# Designing a minibinder against Drosophila dopamine N-acetyltransferase

A tryptophan on a helix of Drosophila dopamine N-acetyltransferase is the landmark of this site, which also spans several strands and proline-bearing loops. The binder has 70 residues. All structures and binding effects here are a model's computed estimates, and none is measured.

Target sequence: MIEQGTCIVALDEHNPERILGCVIAGVLVPSSLDSFAAQALAAKDNIWGKMVTLLMKASVEGNVYERYGVSKVLLSHMTTVDPSMRGKGLGTRLAAALMEVGRIKGYEVMIAFCSSFYSARQKRAMGMECIYSLAYADYKDESGEVIFKPPAPHTHLQFLAIRL

Starting binder: MWEYLFLEELSKEEIEQVKKQKYEYYKQFGVSEELFKKISTIAKKNILEEYKKNPEDYKGFDPDNLLKLI

The predicted pose of the binder on its target:
Amino acid sequence: MIEQGTCIVALDEHNPERILGCVIAGVLVPSSLDSFAAQALAAKDNIWGKMVTLLMKASVEGNVYERYGVSKVLLSHMTTVDPSMRGKGLGTRLAAALMEVGRIKGYEVMIAFCSSFYSARQKRAMGMECIYSLAYADYKDESGEVIFKPPAPHTHLQFLAIRL
Amino acid sequence: MWEYLFLEELSKEEIEQVKKQKYEYYKQFGVSEELFKKISTIAKKNILEEYKKNPEDYKGFDPDNLLKLI
């Protein structure tokens, strides 16, 4: 995947070298699957490669491009907020800023792959809809062994989307 | 955090390979090494806070293994 990304950073106004939160985003297009496949092959059987393979499955199954009639989407890769800022709305502000950047850049749809219960809840609270969900307990290798066993309450990978 | 997907103990070599591949993934989107390190520090803080607040949710899960990947 050779993509230009968007990174939005919230800084401490009293110490601008301190990052209080960050969102990393980039473009995803149908041909991005080729880049995911190359990354998974390069990682072979390690856990990073297995995670990329999971995202490929979600991308294929969710097929956001056909569902929304678009040829590209803005992928929010990661949002992280320093624990000192929890409960102060910074995650919501970063997401709103990303959505506005997305509108300015001409994106009609933003997506996220949420591996955790908490990130999925936050995204749904912002108005994102789940378009594909996969229980980790159902995601197995060719021998029938469950691949990912995260701690509770992280039971599903969720593919979320919203029109901008 | 994708790190929640890692349940098994990894060798030192496997840990370093995963960290390198993770950085290379984010580097594609303009994340500098300096920013990546700062983000990783935040991830460590978040993991430690969640473990403290909800230890029963993380029963059978060793946060030290997860922190090695960050």

At the start, the binder's first helix rests on that tryptophan, target W48. Its second helix runs past target I19, T80 and P83, and its N-terminal loop lies along target M51, F148 and P150. Each round edits the parent sequence, the best design so far, and is compared with it.

## Round 1: Q21N/A43E/D57L

Q21N/A43E/D57L may render the binder more potent, according to the prediction. In the first helix, the shorter N21 keeps target W48 but loses target A43 and a hydrogen bond to target N46. Binder E43 newly grazes target M78 and T80, while loop position 57 stays marginal. These contacts do not explain the gain. All three edits enter the parent sequence.

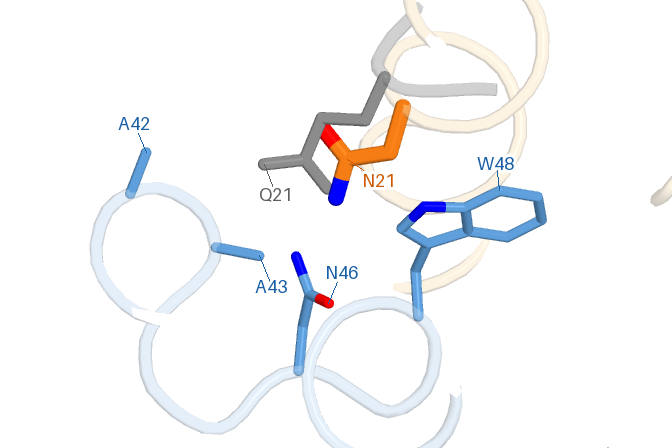
Q21N beside target A43, N46 and W48, with the old side chain gray, the new one orange and target residues blue. Each close-up shows one of several predicted models, with close polar atoms joined by dashes; the text counts only contacts that most of the models share.

## Round 2: V18A/I42Y/K45E/F61Y

The predicted verdict on V18A/I42Y/K45E/F61Y is a severely impaired binder. In the second helix, Y42 gains hydrogen bonds to target D82 and the I19 backbone but leaves T80. Binder E45 replaces a salt bridge to target D82 with like-charge repulsion, a plausible cause. Closer packing of A18 on target I47 and Y61 on target P151 does not compensate. The edits are dropped.

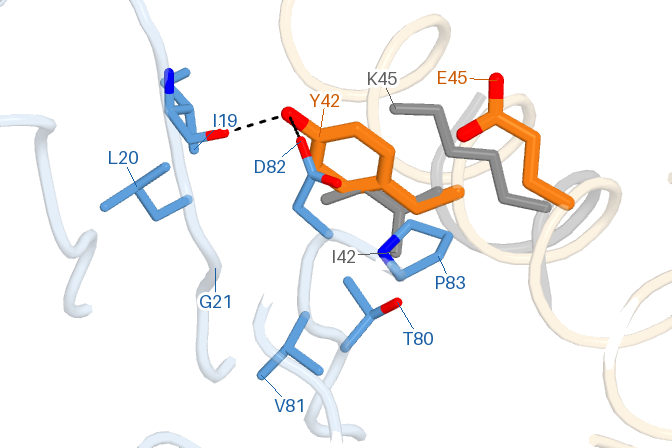
I42Y/K45E near target I19, T80, D82 and P83.

## Round 3: Y26D/F29L/K38R/F61E

In a phrase, Y26D/F29L/K38R/F61E is predicted to be far worse. Binder D26 hydrogen-bonds to target H77 but gives up the tyrosine's packing on I24 and M78, a greasy patch that probably suits a carboxylate poorly. L29 adds target I24, R38 keeps the lysine's contacts, and E61 leaves target P151. The parent sequence stands.

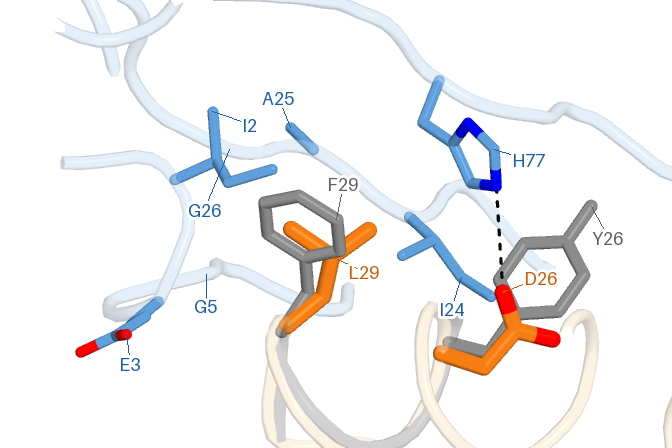
F29L/Y26D near target I24, G26 and H77.

## Round 4: F6M/L7H/Q28V/I42L

In this binder, F6M/L7H/Q28V/I42L is expected to reduce binding. In the N-terminal loop, M6 still covers target I47, but the more polar H7 loses target P150 and P151. V28 remains peripheral, and L42 loses target V81. Thinner nonpolar packing may be responsible, though no edit is isolated. None is kept.

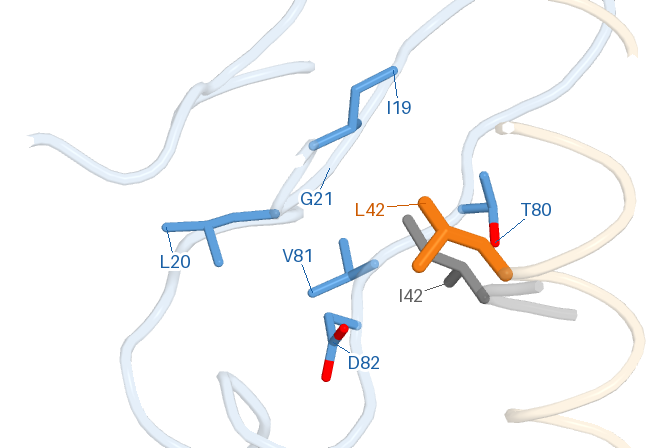
I42L near target I19, T80, V81 and D82.

## Round 5: Y4L/F6P/Q17K/Y25F

Per the model, Y4L/F6P/Q17K/Y25F probably boosts affinity. Where binder Y4 lay on target H154, L4 settles among M51, S115, Y136, F148 and P150, taking over contacts from binder W2 and L5. F25 gives up a hydrogen bond to target H77 but extends its packing to F36, Q39 and V52. P6 keeps target I47, and K17 stays marginal. Better burial of nonpolar side chains is a likely reason, and all four edits carry forward.

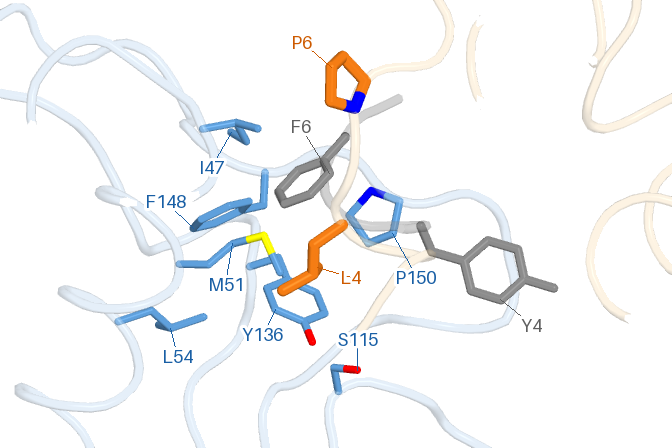
Y4L/F6P near target I47, M51, Y136, F148 and P150.

## Round 6: L57D

L57D may leave predicted potency about equal. The restored aspartate exchanges packing on target A152 for P153 and a hydrogen bond to Y118. This loop position seems to accept either chemistry, and the parent sequence keeps leucine.

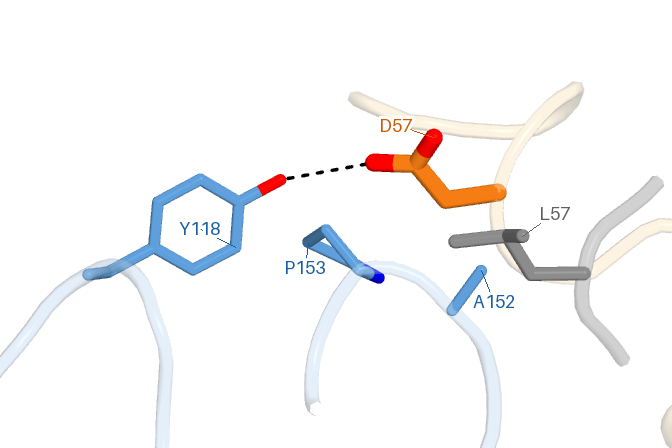
L57D near target Y118, A152 and P153, with the old binder laid onto the new pose.

## Round 7: E3D/K22Q/I39V/N46D

For E3D/K22Q/I39V/N46D, the computed verdict is a badly impaired binder, with no reliable placement on the target. In the parent sequence, E3 hydrogen-bonds to target S115, K22 lies on W48, and I39 covers C22, I24 and M78. Binder N46 hydrogen-bonds to the target V81 backbone. Shorter side chains or the added negative charge could spoil these contacts, but the causes cannot be separated. The edits are discarded.

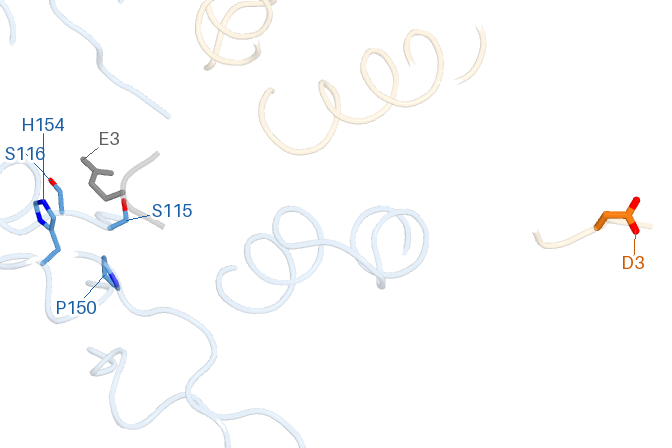
E3D near target S115, S116 and H154, with the variant laid onto the earlier pose.

## Round 8: N21G/K38E/K45R

The one-word forecast for N21G/K38E/K45R is worse. The binder adopts a different pose, in which G21 loses target A43 and W48 and R45 loses D82 and P83. Binder E38 trades target I19 and a hydrogen bond to the E17 backbone for A42. These losses may reflect the move as much as cause it. The parent sequence is unchanged.

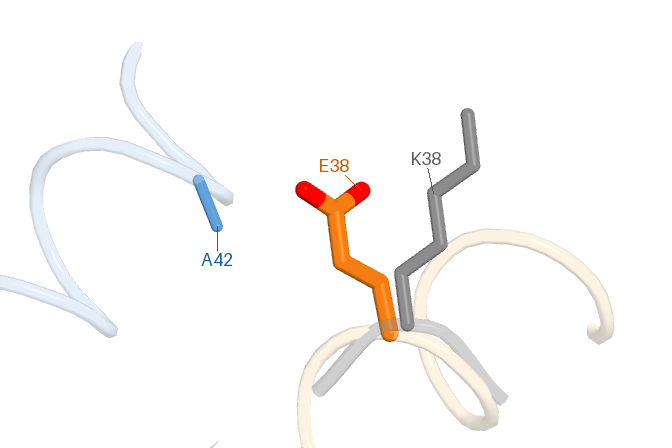
K38E near target A42, with the old binder laid onto the new pose.

## Round 9: I39T

I39T is predicted to reduce binding sharply, and the model can no longer place the binder with confidence. The isoleucine reaches from the second helix onto target C22, I24 and M78. Threonine is smaller and brings a hydroxyl to that nonpolar strand surface, so both fit and polarity probably suffer. Isoleucine stays.

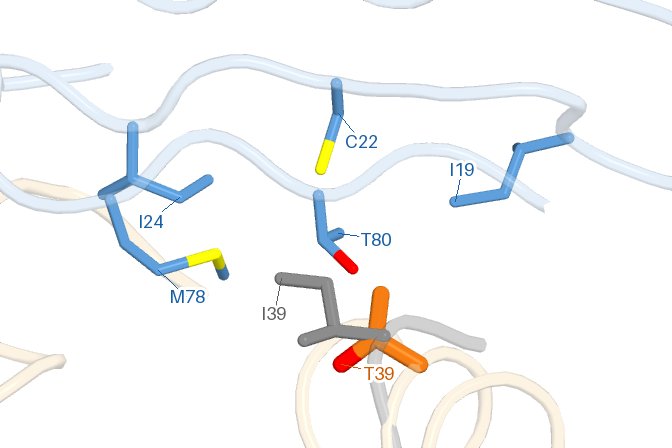
I39T near target C22, I24 and M78, with the variant laid onto the earlier pose.

## Round 10: E49K

Per the model, E49K probably lowers affinity. The pose changes, and the lysine has no steady contact where the glutamate packed on target P83. A positive charge may be unwelcome near target R86, which already has binder K53 close by. Glutamate is retained.

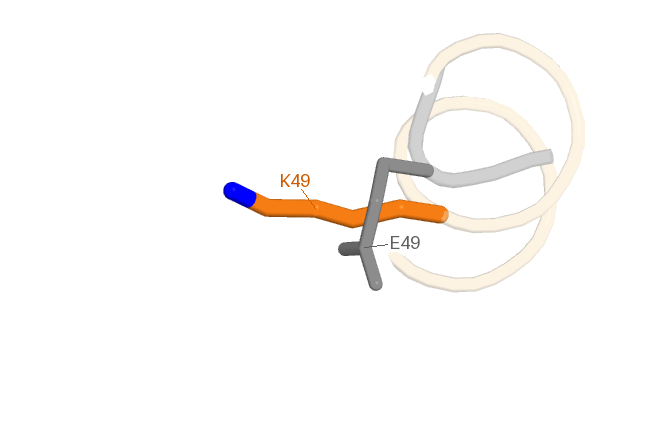
E49K with the old binder laid onto the new pose and no target residue close enough to draw.

## Round 11: G30P/K38W/N46Y/K53A

G30P/K38W/N46Y/K53A may render the binder far less potent in the prediction, which settles on no trustworthy complex. Bulky rings replace binder K38 and N46, which hydrogen-bond to the target backbone at E17 and V81. Proline restricts a loop that had no steady contact at position 30. A53 removes a like charge near target R86, but any benefit is hidden. None of the edits is adopted.

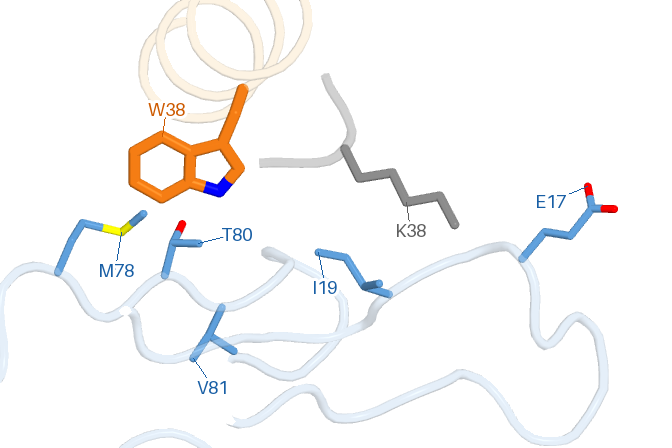
K38W near target E17, I19 and T80, with the variant laid onto the earlier pose.

## Round 12: S32F

The modelled verdict on S32F is a greatly impaired binder whose position is uncertain. Binder S32 has no steady target contact, so the interface offers no explanation. It sits in the loop between the first two helices, where a large ring might disturb the binder's own shape. Serine stays.

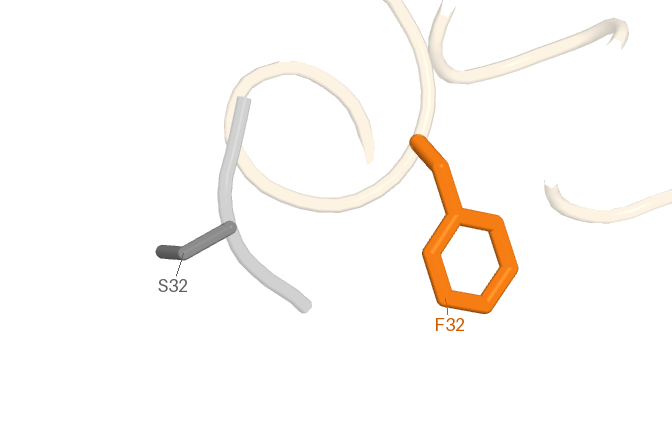
S32F laid onto the earlier pose, with no target residue close enough to draw.

## Round 13: P63I

In a word, P63I is predicted to be better. Neither residue steadily touches the target from this spot in the third helix, so any effect is presumably indirect. Binder W2, E3 and L5 gain packing on target P151, P150 and M51 respectively, while F25, F29 and L57 lose some contact. The net gain has no clear explanation. I63 joins the parent sequence.

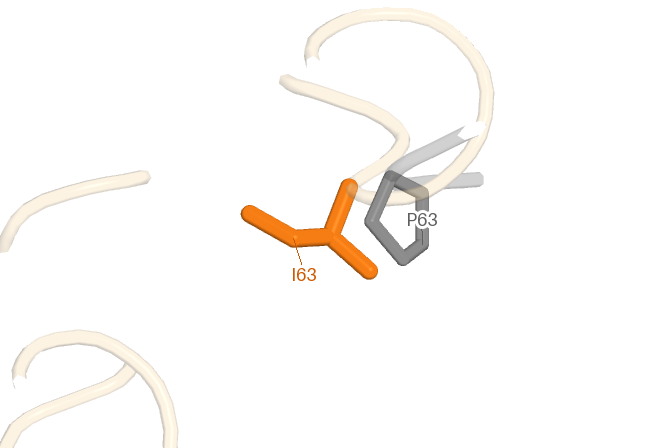
P63I, with no target residue close enough to draw.

## Round 14: F29W/V31F/K45R

F29W/V31F/K45R is computed to reduce binding heavily, leaving no dependable pose. Binder F29 lies against target I24, A25, G26 and L75, and V31 also touches I24, so larger rings may crowd this surface. R45 keeps the charge of the lysine that pairs with target D82 but changes its shape. All three edits are set aside.

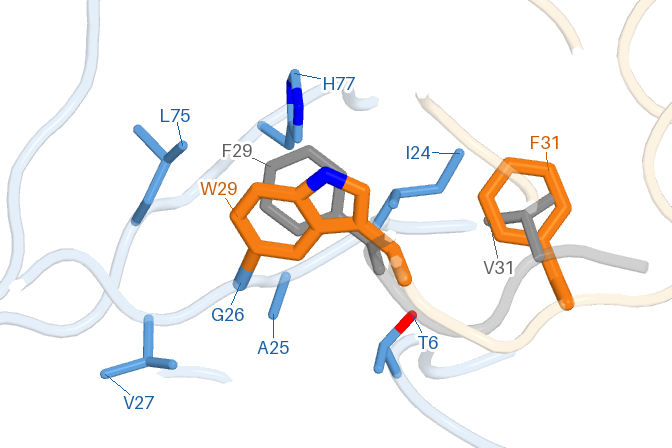
F29W/V31F near target I24, A25, G26 and L75.

## Round 15: M1L/I39Y/K59W

Per the model, M1L/I39Y/K59W probably lowers affinity steeply, and the docking is unreliable. Binder M1 had packed on target M51 and S115, while K59 only brushed P151. Tyrosine may be too large for the space I39 fills over target C22, I24 and M78, though the other edits could contribute. The parent sequence stands.

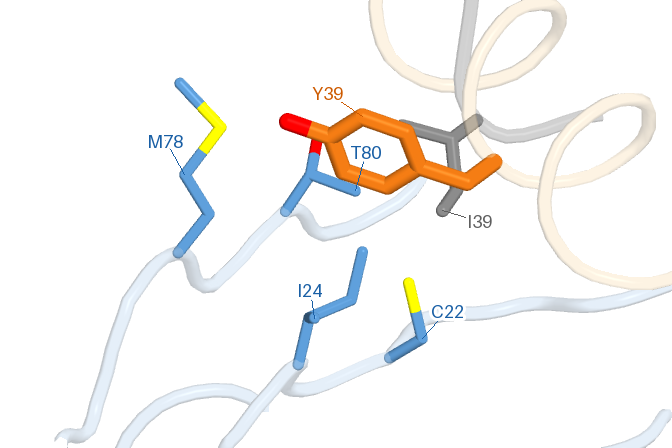
I39Y near target C22, I24, M78 and T80.

## Round 16: M1F

M1F may render the binder less potent, by the model's estimate. The N-terminal ring keeps target S115 but exchanges M51 for H77, and binder K45 comes close to the like-charged target R18. A flexible, unbranched methionine may fit this recess better, and it is kept.

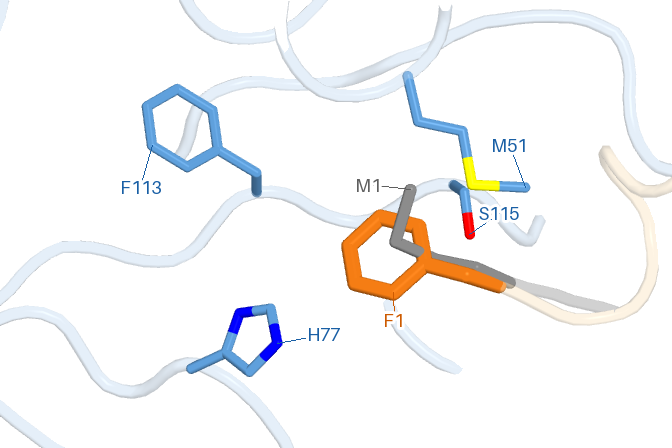
M1F near target M51, H77, F113 and S115.

## The resulting design

The best design comes from round 13 and carries Y4L/F6P/Q17K/Q21N/Y25F/A43E/D57L/P63I. It is predicted to bind far better than the starting binder, with a confidently modelled interface.

Final binder: MWELLPLEELSKEEIEKVKKNKYEFYKQFGVSEELFKKISTIEKKNILEEYKKNPELYKGFDIDNLLKLI

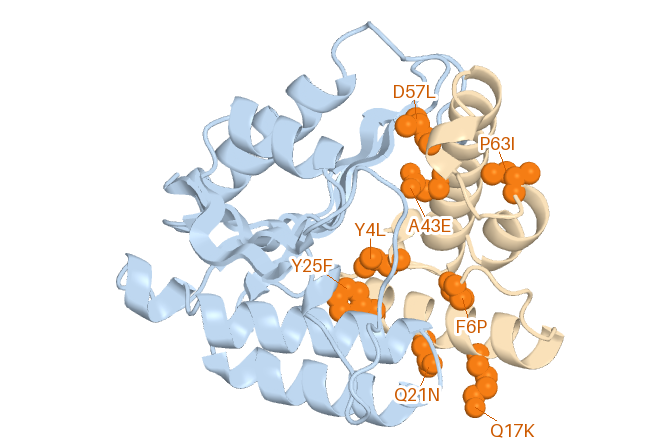
The final complex, with the target pale blue, the binder pale orange and side chains that differ from the start as orange spheres.

## What the target wants

The predictions favor closely fitted nonpolar side chains. The clearest case is binder I39 over target C22, I24 and M78, with Y26, F29, V31 and I42 extending that surface. The favored design also places F25 against target F36, W48 and H77, and L4 among target M51, Y136, F148 and P150, though these two edits were only tried together with others. Methionine is preferred to phenylalanine at binder position 1.

Around this packing, the predictions favor polar partners: binder K45 for target D82, E49 for target R86, and E3 for target S115. Binder K38 and N46 supply hydrogen bonds to the target backbone. Of these positions, only 49 was changed alone.

The model disfavors threonine at binder position 39 and lysine at 49. Grouped edits also caution against acids at 26 and 45 and bulkier rings at 29, 31, 38, 39 and 46. Position 57 accepts leucine or aspartate. Positions away from the interface still need care, since the predictions favor serine over phenylalanine at 32 and isoleucine over proline at 63.